The target is large ribosomal subunit protein uL5 from Chlamydia trachomatis serovar L2b.

Target sequence: MSRLKKLYTEEIRKTLQDKFQYENVMQIPVLKKIVISMGLAEAAKDKNLFQAHLEELAVISGQKPLVTRAKNSIAGFKLREGQGIGAKVTLRGIRMYDFMDRFCNIVSPRIRDFRGFSCKGDGRGCYSLGLDDQQIFPEVDLDRVKRSQGMNITWVTTAQTDAECLTLLECMGLRFKKAQ

Starting minibinder: SIAKIFINAAYDLYDDGYIDKKIYEEAKKDLRENPGGSEDEYFEYLYRIIKEQDLDYLKDDIEEIVKLQ

Predicted starting complex, target first:
Amino acid sequence: MSRLKKLYTEEIRKTLQDKFQYENVMQIPVLKKIVISMGLAEAAKDKNLFQAHLEELAVISGQKPLVTRAKNSIAGFKLREGQGIGAKVTLRGIRMYDFMDRFCNIVSPRIRDFRGFSCKGDGRGCYSLGLDDQQIFPEVDLDRVKRSQGMNITWVTTAQTDAECLTLLECMGLRFKKAQ
Amino acid sequence: SIAKIFINAAYDLYDDGYIDKKIYEEAKKDLRENPGGSEDEYFEYLYRIIKEQDLDYLKDDIEEIVKLQ
């Protein structure tokens, strides 16, 4: 089974219980899913570039992405209803834990001038961050990169507060500013 | 009830963007009208839905979604 899933089951749950003193085991936060998304509206008219970014997201996540499509024509973008304007992947289970492990231990150290992620949550038990460049992922073949492409990564947890969410993610390996 | 767990799982598929609202509402109705089904029958129902959407790769994800209900 995934190394990080095992670590969660054997150690992280106990750490969370000790810190937050939950009344029952169902209250202990768990990582539910990771959503990785790319905004590709500017690439929408270049079919080859759009497809290249889909392939990058697929290798980064280990899962086939969904194309996100425009609901309505958007003034100024020359986009038609139903045209592909982005891509997303929702990771759960073993793929989710494997991605988290790679991201925390391999990818985040490659971020230029990395000093930790922001501690700013949204109060819903989720945490999101933006990355500027897909090239920090070792799975991306640098010789085939046509354009720098950013993405948003969202961790959805069962936590009820930002403090619980950030503690869970920190225990799993994310480094936050002012974290020990 | 077991059927409610699977209705909630169908909602998560809709919320993730894998099925549209019409398919979700049909699944919700079908599951409500068959409250005595077994867990295996409900899994096979959701597997059929994702297979019809060309999403066979999500079969293990169905299990994870249900587990966290």

Nothing here is measured in a lab: the structures and the effect of every mutation are computer predictions.

## Round 1: I2L+E64Y

Does I2L+E64Y enhance binding? Yes, predicted binding improves greatly, and this becomes the running best.

On the binder's fourth helix, E64 only rests against target G93. Y64 nestles among target K32, R92, G93, M96 and Y97, hydrogen bonding to Y97 and the L31 backbone. Elsewhere, binder L68 gains target V30, while binder D12 loses its salt bridge to target K32. Binder position 2 makes no lasting contact either way, so the tyrosine's broad ring and polar tip probably explain the gain, though the mutations are not tested separately.

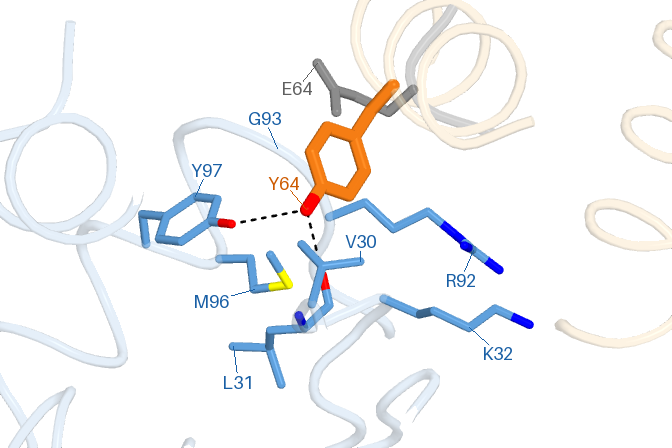
E64Y among target L31, K32, R92, G93, M96 and Y97, with the old side chain gray, the new one orange and target residues blue. Only one of the repeated predictions is pictured each time, with dashes for its possible hydrogen bonds; the text goes by what most predictions agree on, which may be fewer bonds.

## Round 2: K67E

Could K67E cost the binder some of its grip? No, the predicted grip tightens, and the mutation is kept.

In the running best, K67 on the fourth helix has no stable partner. E67 forms a salt bridge with target K5, so offering that lysine an opposite charge is the likely benefit.

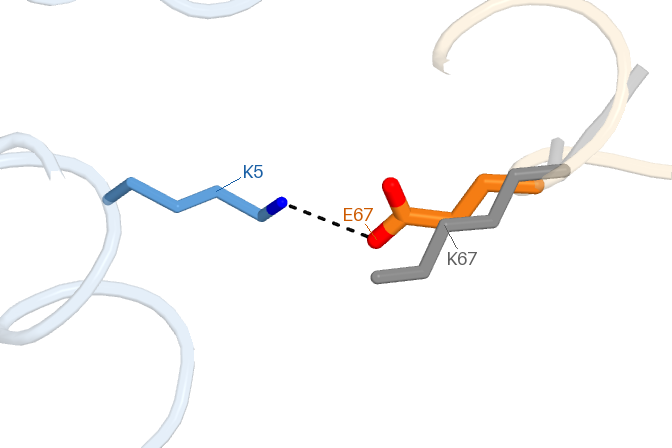
K67E beside target K5.

## Round 3: G37M+K59E+Y64D

Does G37M+K59E+Y64D make this a better binder? No, it is predicted to be a far worse one.

Of the tyrosine's target partners, binder D64 keeps only G93, and the bridge from binder E67 to target K5 disappears too. Binder Y57 picks up target K64, while binder positions 37 and 59 stay unengaged. Aspartate seems too short and charged to replace the ring, although the other mutations may contribute.

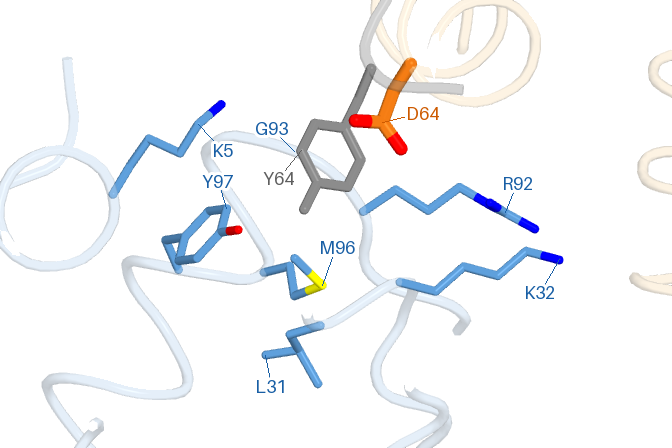
Y64D with target K5, L31, K32, R92, G93, M96 and Y97.

## Round 4: Y18E+Y57W+L58W

What is your view: does Y18E+Y57W+L58W make the binder stick better? No, modelled binding is much worse.

The binder's loop residue Y18 lies against target L66 and T90, hydrogen bonding to Q63 and the T90 backbone. Glutamate retains only L66. Binder W57 touches target Q63 and K64 but lacks the old backbone hydrogen bond with R95, and binder position 58 loses its faint touch on that arginine. Binder D16 and D61 also shift their contacts. The lost hydrogen bonds plausibly matter, but no single mutation can be blamed.

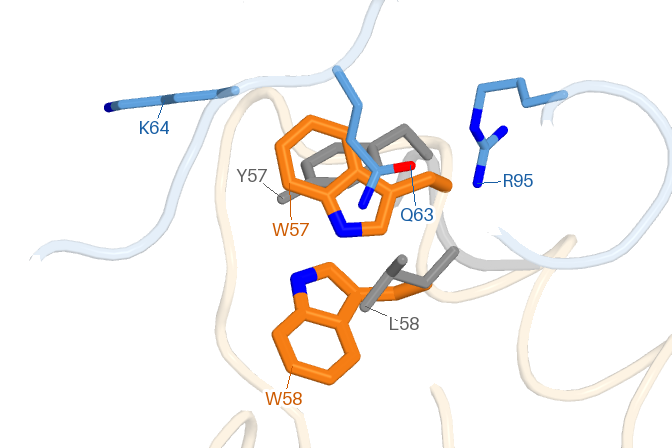
Y57W+L58W near target Q63, K64 and R95.

## Round 5: G37L

Does G37L enhance binding? No, predicted binding is essentially unaltered, and glycine stays.

Neither residue at this binder loop position holds a contact with the target, so the added bulk presumably has nothing to act on.

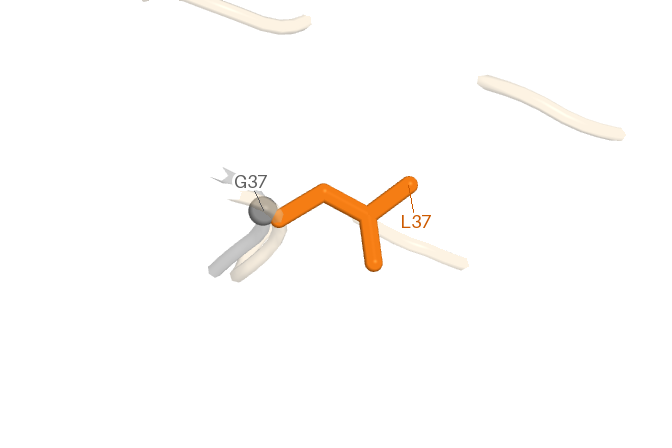
G37L, with no target residue near enough to draw.

## Round 6: Y57W+Y64Q+L68Y

Could Y57W+Y64Q+L68Y loosen the grip? Yes, the computed grip loosens sharply.

In the running best, binder Y57 meets target Q63 and R95, binder Y64 sits by target Y97, and binder L68 leans on target V30 and K32. The variant cannot be placed reliably, so its contacts are unknown. Disturbing so much of the fourth helix's binding face may be the cause.

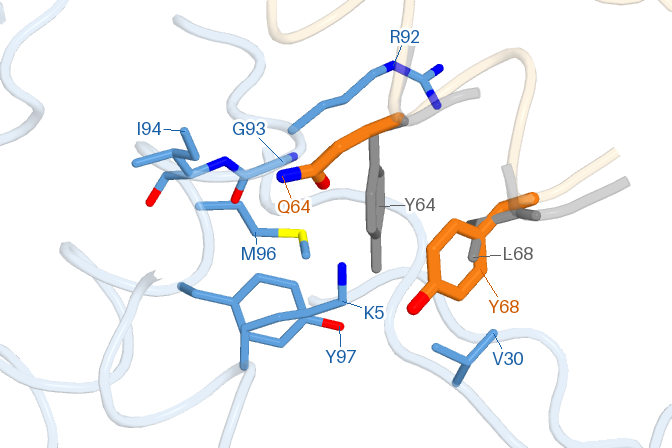
Y64Q+L68Y overlaid on the earlier design's pose, near target V30, R92, G93, M96 and Y97.

## Round 7: D15Y+L58F+Y64D

Does D15Y+L58F+Y64D yield a better binder? No, the prediction is for a much worse one.

Binder D15, on the first helix, only grazes target K33 and K88, and binder L58 grazes target R95. With no dependable pose for the variant, losing the binder's well-connected Y64 is the leading suspect, as in round 3, but remains an inference.

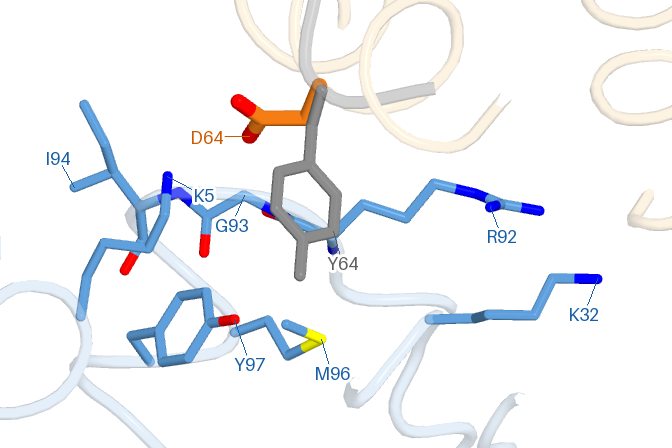
Y64D overlaid on the earlier design's pose, near target K32, R92, G93, M96 and Y97.

## Round 8: Y57L+Y64S+L68K

Would you expect Y57L+Y64S+L68K to help the binder stick? It does not: predicted binding falls steeply.

Smaller side chains replace the binder rings lying against target Q63 and Y97, and lysine replaces the leucine beside target K32. Lost packing and charge repulsion are both plausible, but the variant's position is too uncertain to confirm either.

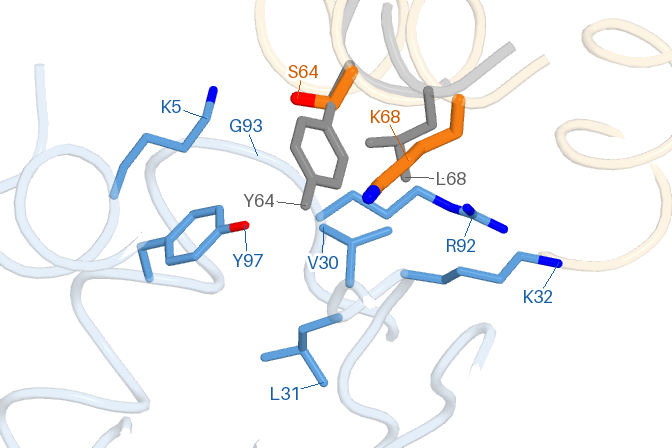
Y64S+L68K overlaid on the earlier design's pose, near target V30, L31, K32, R92 and Y97.

## Round 9: D61G

Does D61G strengthen binding? No, computed binding is about the same, and the running best stands.

D61, on the binder's fourth helix, rests against target R92 and forms a salt bridge with target R95. Glycine merely brushes R92, which suggests that this bridge adds little overall.

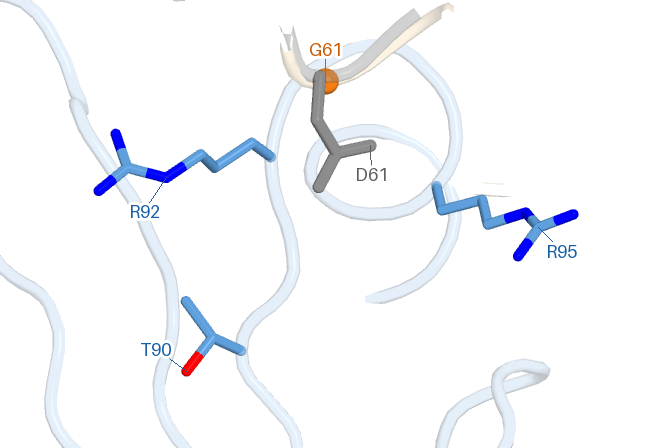
D61G near target T90, R92 and R95.

## Round 10: D61G+I62V+L68I

Could D61G+I62V+L68I weaken the binder's hold? No, the predicted hold tightens, and all three mutations enter the running best.

Binder G61 again gives up the bridge to target R95, binder position 62 stays off the interface, and binder I68 meets target V30 and K32 as leucine did. The new contacts arise elsewhere: binder D12 forms a salt bridge with target R92, and binder D60 settles against target I94, hydrogen bonding to its backbone. Since D61G alone is neutral, I62V, L68I or the combination may subtly reseat the helix.

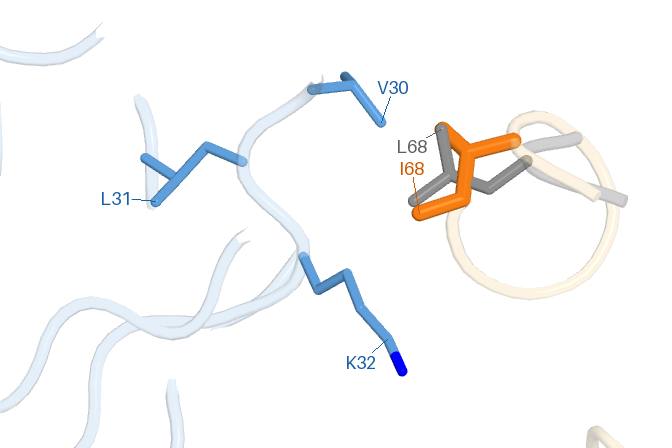
L68I beside target V30, L31 and K32.

## Round 11: D16E+Y18F

Does D16E+Y18F make a better binder? No, a far worse one in the prediction.

Binder D16, on the first helix, pairs with the positive charges of target K33 and R92, touches T90 and makes a backbone hydrogen bond with K88. Glutamate keeps the charge but is longer, while binder F18 lacks the hydroxyl that tyrosine offers target Q63 and T90. No trustworthy pose emerges, and either mutation could be responsible.

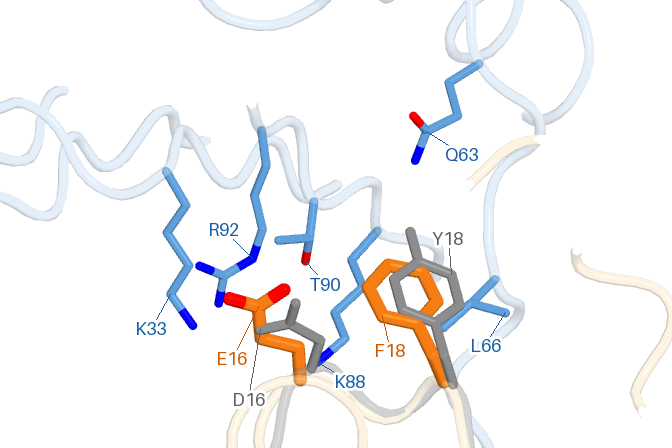
D16E+Y18F overlaid on the earlier design's pose, with target K33, Q63, L66, K88, T90 and R92.

## Round 12: L58Y

What do you think: does L58Y make the binder stick better? No, it makes modelled binding much worse.

L58, on the binder's fourth helix, now just skims target Q63. Tyrosine finds no lasting partner, and binder D60 stops packing against target I94. These small changes do not explain so large a drop.

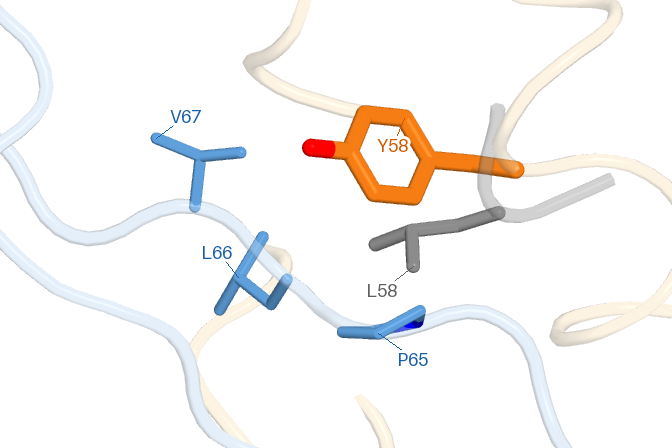
L58Y with the old binder overlaid on the new pose, near target P65, L66 and V67.

## Round 13: Y64F

Does Y64F enhance binding? No, it greatly reduces predicted binding.

Phenylalanine keeps the ring of binder Y64 and drops only its hydroxyl, yet the variant has no reliable placement. The hydrogen bonds to target Y97 and the L31 backbone therefore look central to what tyrosine provides.

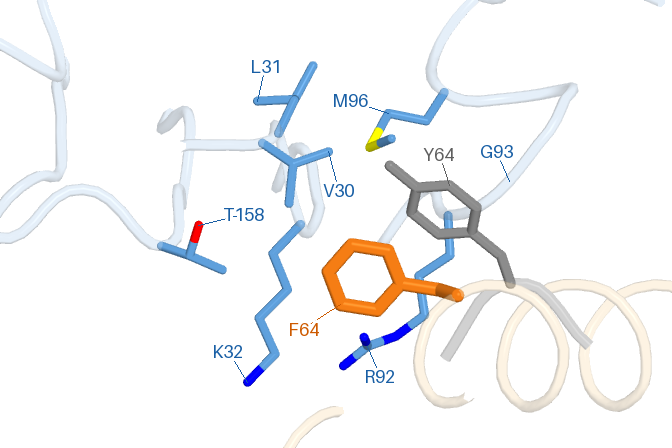
Y64F with target V30, L31, K32, R92, G93, M96 and T158.

## Round 14: I65Q

Could I65Q cost the binder some grip? Yes, the predicted grip is far looser.

I65, on the binder's fourth helix, lies against target R92. Polar glutamine may be a poor match for the arginine's hydrocarbon stretch, though the variant's pose is too uncertain to tell.

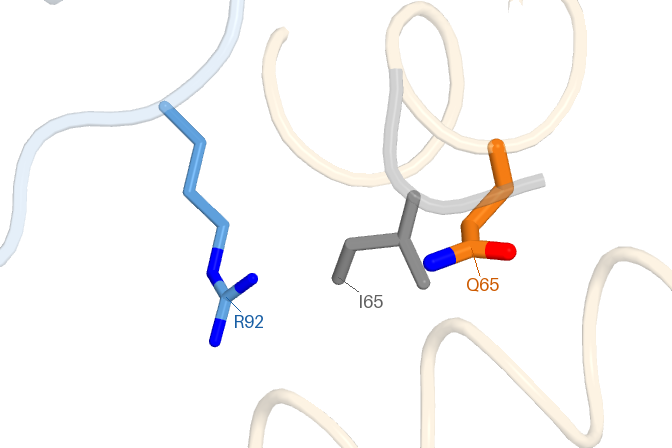
I65Q beside target R92.

## Round 15: D12A

Does D12A improve the binder? No, it is predicted to be much the same, and aspartate stays.

Binder D12, on the first helix, touches target R92 and forms a salt bridge with it, whereas alanine hardly reaches it. The bridge appears dispensable, perhaps because binder D16 already pairs with that arginine.

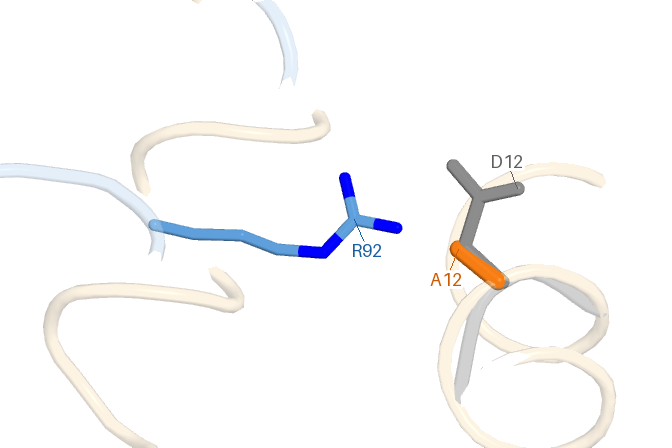
D12A beside target R92.

## What this target wants

The best design overall comes from round 10. It carries I2L+D61G+I62V+E64Y+K67E+L68I and is predicted to bind far better than the start, with a confidently modelled interface.

Final sequence: SLAKIFINAAYDLYDDGYIDKKIYEEAKKDLRENPGGSEDEYFEYLYRIIKEQDLDYLKDGVEYIVEIQ

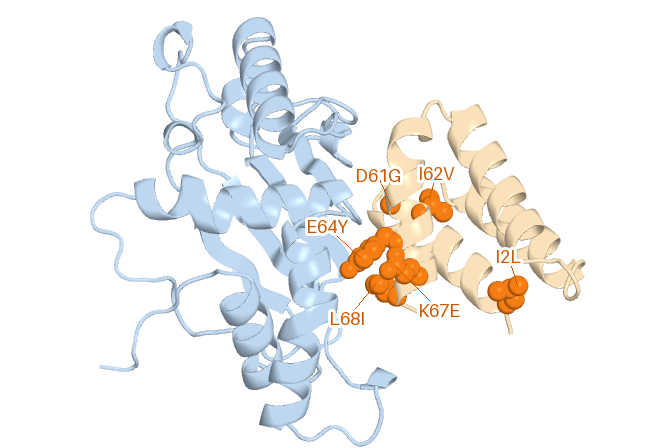
The final complex, with the target pale blue, the binder pale orange and side chains that differ from the start as orange spheres.

Above all, the predictions favor tyrosine at binder position 64, able both to pack among target K32, R92, G93, M96 and Y97 and to hydrogen bond there. Along the same helix, they favor glutamate at 67 opposite target K5, isoleucine at 65 against target R92, and a branched hydrophobic residue at 68 against target V30 and K32.

Binder D16, Y18, Y57 and D60 carry most of the remaining interface. D16 supplies a short acidic side chain for target K33 and R92, the tyrosines flank target Q63, and D60 reaches the backbone of target I94. Keeping them looks prudent, although none is tested alone.

The predictions argue against replacing binder Y64, even with phenylalanine, and against glutamine at 65 or a bulky aromatic at 58. They do not reward every salt bridge: adding one at binder position 67 helps, while those at 12 and 61 can each be removed with little predicted effect.